Editing a nanobody against a DUF192 domain-containing protein

A histidine, lying just ahead of two consecutive phenylalanines, marks the site on this target, a DUF192 domain-containing protein from Bacillales.

Target sequence: MPKLIRHQLQIKHANSFGKRLKGLLFYKEPITKEGLLIAPCNSVHMFFMRFPIDVVFLDQKNAVVKAIPNLKPWKMVAPVNGAYSALELPLGTIARNDIGEGDTIIL

Starting nanobody: QLQLVESGGGLVQAGGSMRLSCAASGSVINGMFGWHRQAPGKQRELVAAIMGGRTYADDSVKGRFTISRDNTKNTVYLQMNSLKVEDTAVYYCARYLDFSTWRIYWGQGTQVTVSS

Structure prediction before any mutation:
């Protein structure tokens, strides 16, 4: 049975933060209490990132299509079939919330 | 509209050197840029990247390739030294806008062929 995932993070949406967040990623310490939702998005790259993150790809109903823990700097993820959005989370969030494919994320 | 035009590729002997250039259009200065390469039958891979004073080179080319930028000419360079047959690929200049790979602007590519 898919789970409904409730998290304690403040999720920001790329449309209001896209350009500002890009700048901040080159100069910031690891995120700890925030996440970033990018939509539409079915792939990501970690170029110029200084720290790893967790990435969760979601369909249009916020169901998890793919969960990638510990995505390291300078890596990229090929387009994920079925993904509508990418949720970028602090390292370890997938494990702490037991996030798996088919689960629904409360956003 | 951002355009990226690569030049400087061609045929070179192993052990030789070559400099690639990537001319960027528009008024954007101090952007995030990189060089990628794609060998036959392989996926496109990041070779080197630059933003401001920060540079990166993949372990496979570190010490041999140097990325640089001339802000007055809006041009990004890749200096390639001690070339190996394994460096044979189409080299693409890229500009990155955000975390999404669909927001990468690619040049048309320039062929680099390293002969033994």
């Amino acid at each position: 049975m898919p789970k409904l995932i409730r998290h304690q993070l403040q999720i920001k949406h790329a449309n209001s933060f896209g350009k500002r967040l890009k700048g901040l990623l080159f100069y910031k310490e690891p995120i700890t209490k925030e996440g970033l939702l990018i939509a539409p998005c079915n792939s990501v790259h970690m170029f110029f990132m200084r720290f790893p993150i967790d990435v969760v790809f979601l369909d249009q109903k916020n169901a998890v299509v793919k969960a990638i823990p510990n995505l390291k700097p300078w890596k990229m993820v090929a387009p994920v079939n079925g993904a509508y959005s990418a949720l970028e989370l602090p390292l370890g969030t997938i494990a702490r919330n037991d996030i798996g494919e088919g689960d629904t994320i409360i956003l | 509209q951002l355009q990226l035009v690569e030049s400087g590729g061609g045929l070179v002997q192993a052990g030789g050197s070559m400099r690639l250039s990537c001319a960027a259009s528009g008024s954007v200065i101090n952007g995030m840029f990189g060089w990628h390469r794609q060998a036959p039958g392989k996926q496109r891979e990041l070779v080197a990247a630059i933003m401001g004073g920060r540079t990166y080179a993949d372990d496979s080319v570190k010490g041999r390739f140097t990325i640089s930028r001339d802000n007055t000419k809006n041009t990004v360079y890749l200096q390639m030294n001690s070339l190996k047959v394994e460096d044979t690929a189409v080299y693409y200049c890229a500009r990155y806008l955000d975390f999404s790979t669909w927001r990468i602007y690619w040049g048309q590519g320039t062929q680099v062929t390293v002969s033994s």

Structures and outcomes are computed rather than measured, with each edit's effect inferred from a predicted interface. Numbering is sequential along each chain and follows no antibody scheme.

At the start, the binder's CDR3 meets that histidine, target H45, while CDR1, CDR2 and the framework cover target F47, F48 and W74. Each candidate is built on the incumbent, the best design so far.

Candidate 1. In the F99M variant, the predicted bond with the target is stronger than in the incumbent. This CDR3 position keeps its contact with target L25 and its backbone hydrogen bond with H45, and now also reaches M49 and E88. A flexible chain probably fits here better than a rigid ring. Binder M32 also gains target L25, and binder T101 pairs backbones with target S43. F99M is kept.

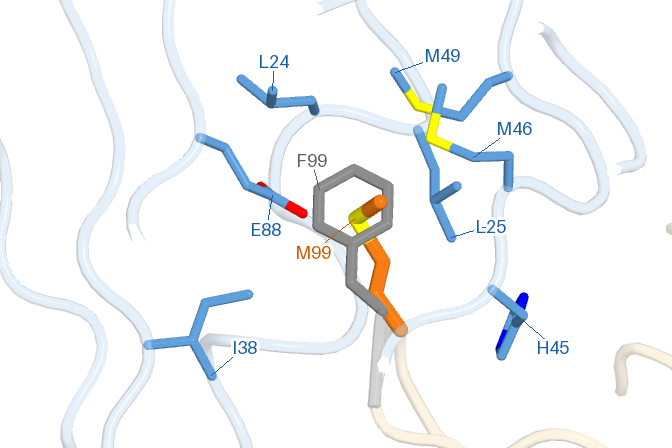
F99M near target L25, H45, M49 and E88, with the old side chain gray, the new one orange and target residues blue. Here and below, any dashes link polar atoms that lie close in one sampled model; a bond that most other predictions lack is treated as absent in the text.

Candidate 2. Put simply, M32Q is predicted to make this binder stick less tightly. In CDR1, methionine touches target L25 and F48, whereas glutamine keeps only F48. The backbone bond between binder T101 and target S43 also goes. A polar amide seems a poor match for this greasy patch, and M32 stays.

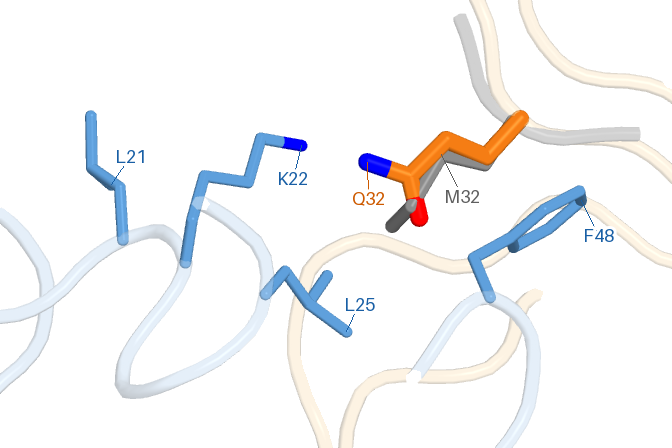
M32Q beside target L25 and F48.

Candidate 3. The modelled complex bearing Y56M+R103V is likely far looser than the incumbent's. Beforehand, Y56 in CDR2 rests against target W74, and R103 in CDR3 sits near the like charge of target R20. The variant cannot be placed reliably, so no new contacts explain the loss or apportion it. Neither edit is kept.

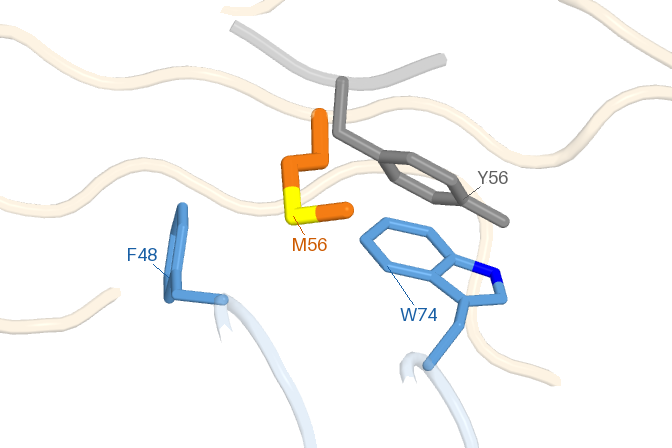
Y56M with target F48 and W74.

Candidate 4. M32H, predicted outcome: binder far looser than the incumbent. Methionine's contacts with target L25 and F48 give way to an uncertain binding arrangement. Histidine is stiffer and more polar, so, as with glutamine, the loss of a pliable hydrophobic chain may be the cause.

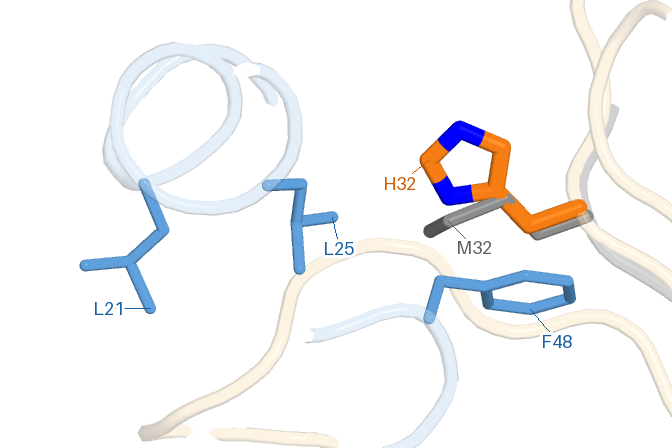
M32H near target L21, L25 and F48.

Candidate 5. Should the binder carry Y56F+D98L, its affinity is expected to fall sharply. Y56F removes the hydroxyl from the ring beside target W74. D98L removes the CDR3 carboxylate that forms a salt bridge with target R20. No dependable complex emerges, so the two effects cannot be separated, and both edits are dropped.

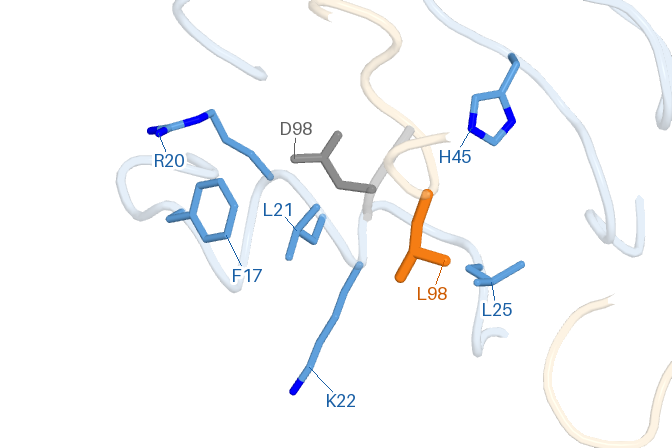
D98L among target F17, R20, L21 and H45.

Candidate 6. In the R54S+T101P variant, the computed bond with the target is much weaker than in the incumbent. R54 in CDR2 normally hydrogen-bonds to the backbone of target F48, while T101 in CDR3 bonds to target S43 and touches V44 and M76. Proline lacks a backbone NH and could disrupt the S43 pairing, but the variant's placement is unresolved and neither edit is isolated.

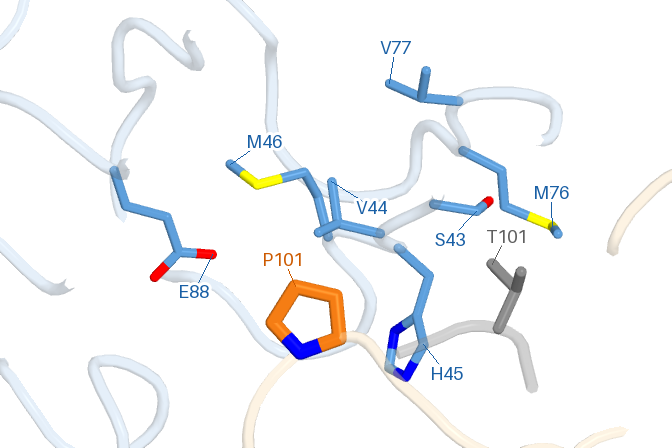
T101P, with the variant laid onto the earlier design's pose, near target S43, V44 and M76.

Candidate 7. D98F makes this binder stick less tightly in the prediction. Phenylalanine finds target L21 and L25 but gives up aspartate's salt bridge with R20 and backbone hydrogen bond to H45. Binder M32 also loses target L25, and framework H36 loses target F47. The ring's bulk may disturb more than its hydrophobic contacts repay.

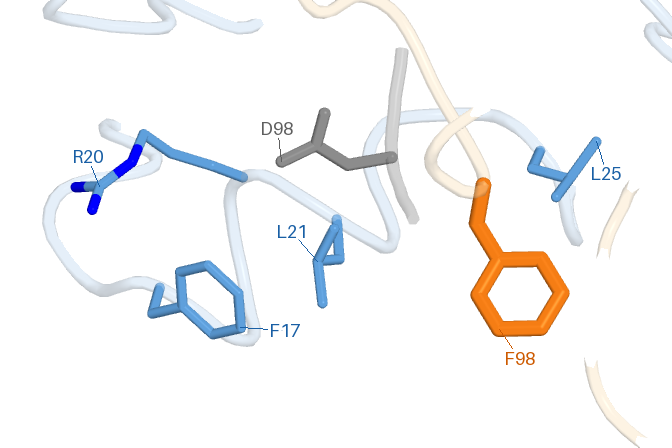
D98F beside target R20, L21 and L25.

Candidate 8. The modelled complex bearing R103V is likely looser than the incumbent's. Valine removes the positive charge near target R20 but makes no lasting contact of its own. Binder Y96 loses target F48, and binder R54 slips off target R50. Relieving the repulsion this way is apparently not enough, and R103 stays.

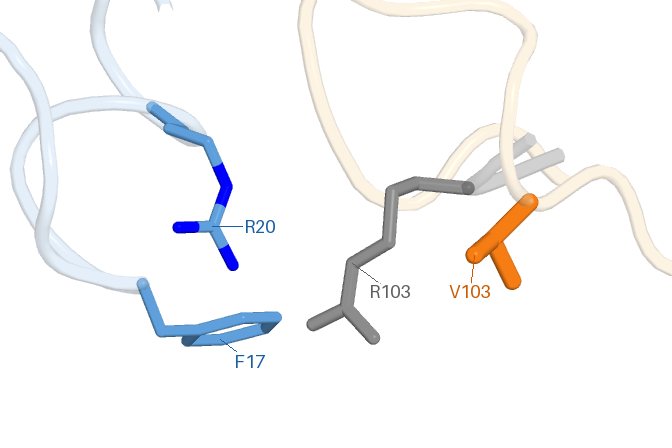
R103V with target F17 and R20.

Candidate 9. M51R+D98S, predicted outcome: binder tighter than the incumbent. In CDR2, arginine keeps methionine's contact with target F48, loses F26 and adds a hydrogen bond to the L25 backbone. Serine gives up the salt bridge with target R20 but touches L21 and preserves the backbone bond to H45. Binder M99 gains target L24. Either edit could be responsible, and both carry forward.

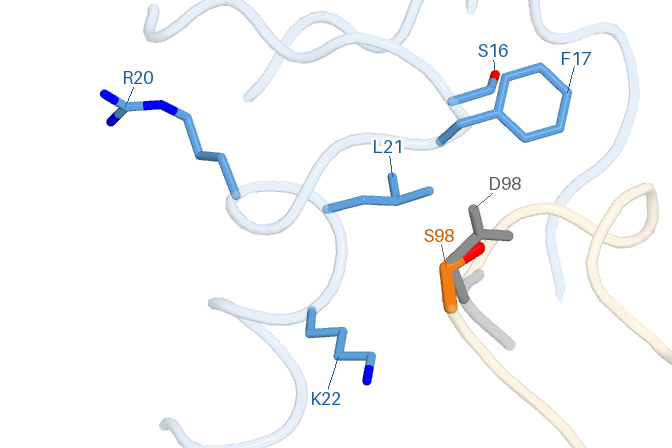
D98S near target F17, R20 and L21.

Candidate 10. Should the binder carry R103D, its predicted affinity rises. Aspartate retains arginine's contact with target F17 and forms a salt bridge with R20, an attraction valine could not offer and the likely source of the gain. Nearby, binder L97 meets target F17, and binder S98 shifts from target L21 to R20. R103D joins the incumbent.

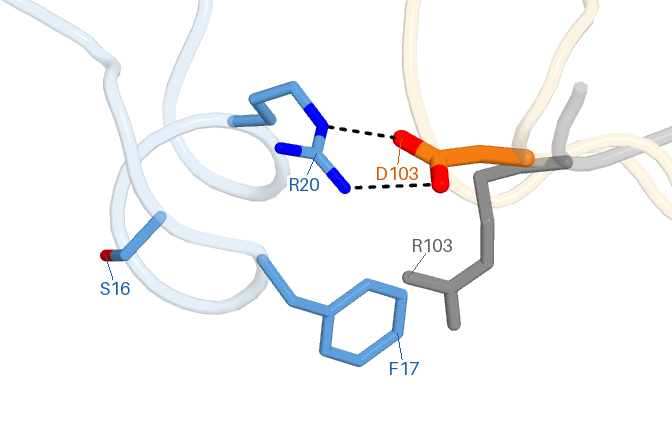
R103D beside target S16, F17 and R20.

Candidate 11. In the Y96I variant, the predicted bond is far weaker than in the incumbent. This CDR3 tyrosine spans target H45, F47 and F48, while isoleucine misses F48. A broad aromatic side chain seems necessary to cover this cluster of rings, and Y96 stays.

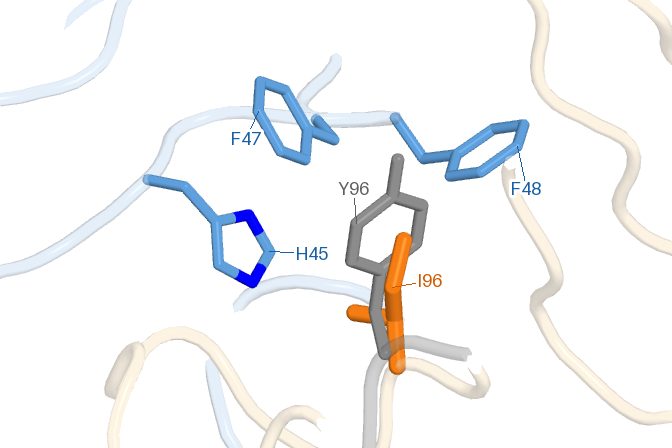
Y96I against target H45, F47 and F48.

Candidate 12. Put simply, S98N is expected to loosen the binder's hold. Asparagine keeps serine's contact with target R20 and the backbone bond to H45, and adds L21. The contacts do not explain the decline.

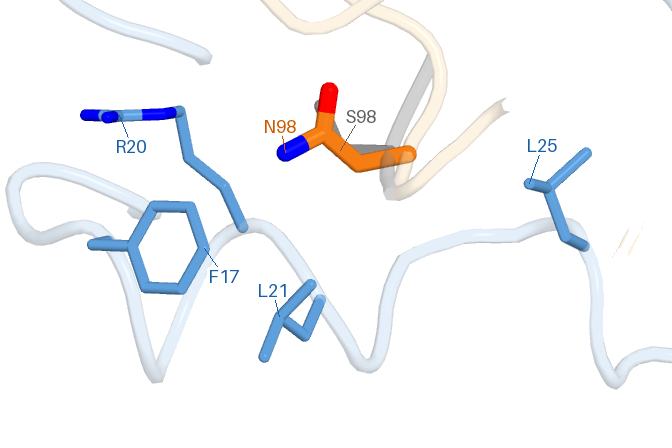
S98N near target R20, L21 and L25.

Candidate 13. The modelled complex bearing R54E is likely tighter than the incumbent's. Arginine places a positive charge beside target R50, and glutamate replaces that probable repulsion with a salt bridge. The position lets go of target F48, but binder R51 takes over the hydrogen bond to its backbone. Binder M32 gains target F26, and binder A49 gains target W74. R54E is kept.

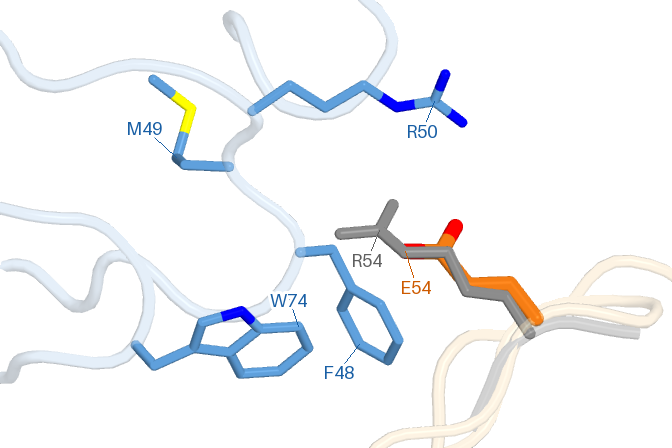
R54E with target F48, R50 and W74.

Candidate 14. M32Q on the updated design, predicted outcome: binder looser than the incumbent. Methionine now lies against target L25, F26 and F48, and glutamine again holds only F48. Binder M99 also loses target G23. The repeat strengthens the inference that this position needs a hydrophobic chain.

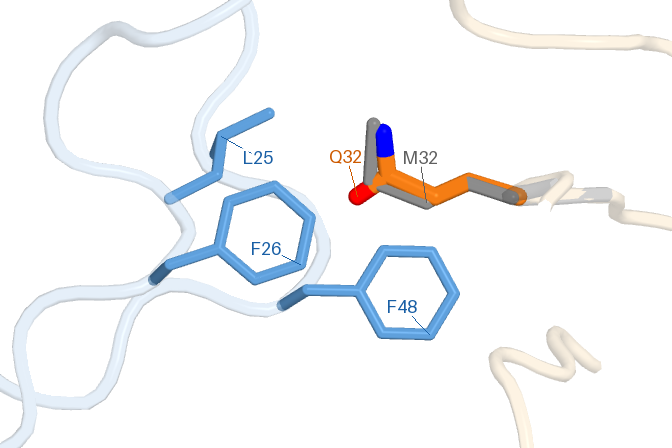
M32Q beside target L25, F26 and F48.

Candidate 15. Should the binder carry M99Q+T101K, its affinity is expected to fall. Glutamine adds hydrogen bonds to target E88 and the L24 and H45 backbones, but sheds much of methionine's packing, including G23 and M49. Lysine keeps the backbone pairing with target S43 but loses threonine's side-chain bond there and its contact with H45. The new polar bonds apparently do not cover the combined losses.

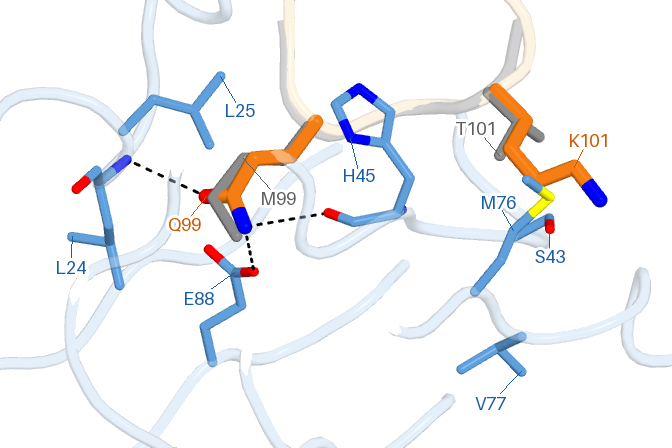
M99Q+T101K among target L24, S43, H45, M76 and E88.

Candidate 16. In the R51W variant, the computed bond is much weaker than in the incumbent. Tryptophan lies against target L25, F26 and F48 but lacks arginine's hydrogen bonds to the L25 and F48 backbones. Binder M32, A49 and Y96 lose target F26, W74 and F48, respectively. Even amid aromatic neighbours, a slender hydrogen-bond donor seems to serve better than a bulky ring.

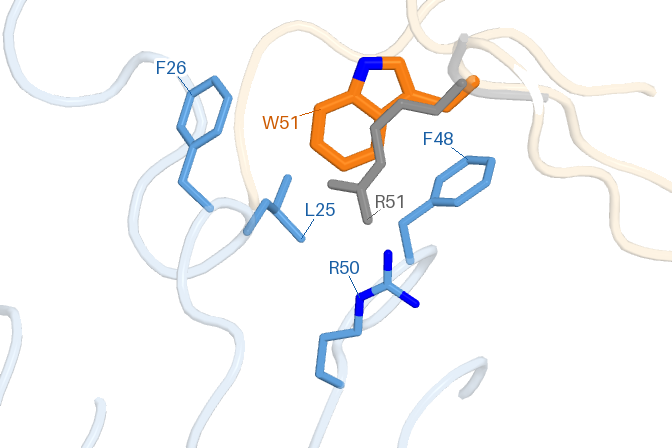
R51W near target L25, F26, F48 and R50.

Candidate 17. S100W is predicted to make this binder stick far less tightly. The CDR3 serine touches target C41, whereas tryptophan reaches A14, L21 and I38. Meanwhile, binder L97 loses target F17 and its backbone bond with K22, and binder R51 loses target F26. The large ring probably pushes the loop out of position.

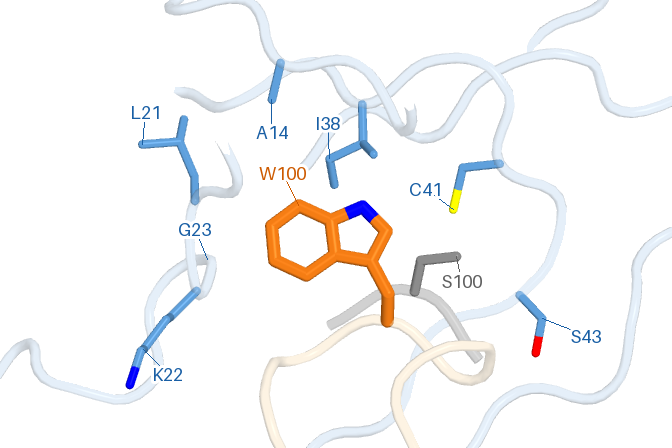
S100W among target A14, L21, I38 and C41.

Candidate 18. The modelled complex bearing M99R+T101V is likely far looser than the incumbent's. Arginine forms a salt bridge with target E88 but loses G23 and L24. Valine lacks threonine's hydroxyl for bonding to target S43 and no longer touches H45. Binder R51 also loses its bond to target L25. Burying a charge, removing the hydroxyl, or both may be costly.

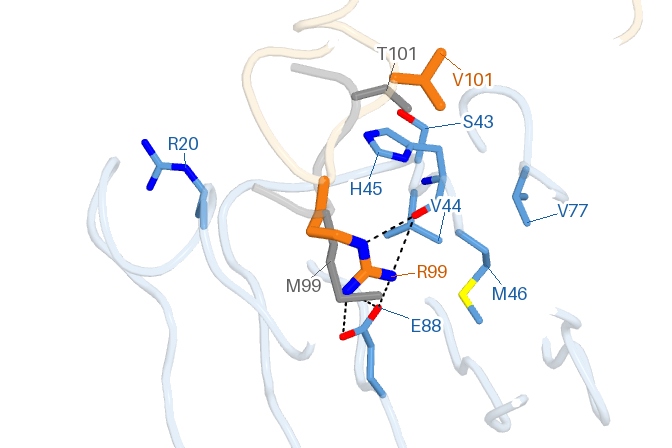
M99R+T101V with target S43, H45, M76 and E88.

Candidate 19. W102A, predicted outcome: binder tighter than the incumbent. This CDR3 tryptophan only grazes target N42, and alanine makes no persistent contact, so the contacts leave the gain unexplained. W102A is kept.

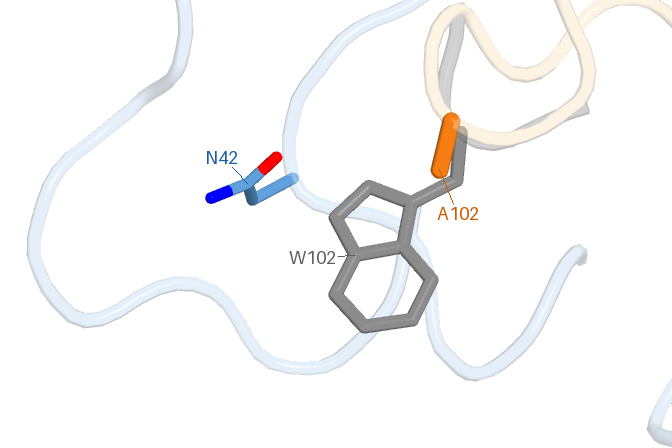
W102A beside target N42.

The best design overall carries M51R+R54E+D98S+F99M+W102A+R103D. It is predicted to bind far better than the start, and its interface is modelled with confidence.

Final nanobody: QLQLVESGGGLVQAGGSMRLSCAASGSVINGMFGWHRQAPGKQRELVAAIRGGETYADDSVKGRFTISRDNTKNTVYLQMNSLKVEDTAVYYCARYLSMSTADIYWGQGTQVTVSS

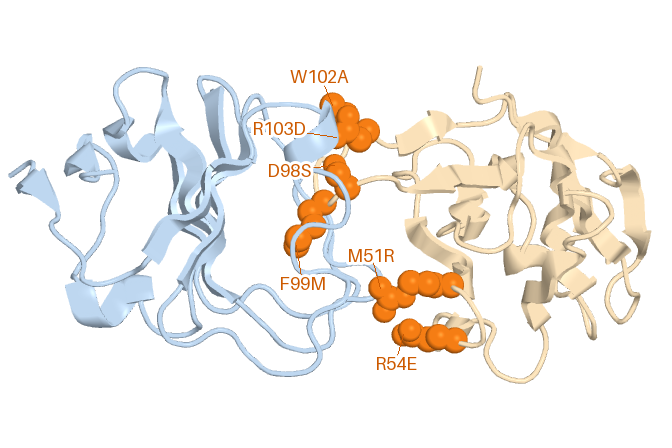
The whole final complex, with the target pale blue, the binder pale orange and side chains that differ from the start as orange spheres.

The predictions favor a binder that covers the target's hydrophobic centre: an aromatic Y96 across target H45, F47 and F48, and flexible, nonpolar methionines at binder positions 32 and 99, both against target L25. Binder H36, L46, A49 and Y56 complete the cover over target F47, F48 and W74. Hydrogen bonds appear to align this surface, with CDR3 pairing backbones with target K22, S43 and H45, the hydroxyl of binder T101 engaging target S43, and binder R51 reaching the backbones of target L25 and F48.

Around that centre, the predictions favor acids facing the target's arginines, binder E54 for target R50 and binder D103 for target R20, and small side chains at binder positions 98, 100 and 102. They disfavor polar replacements for binder M32, loss of the ring at 96, and bulky aromatics at 51, 98 or 100. Polar or charged residues at 99 and replacements for T101 also look unfavorable, though that evidence comes only from paired edits.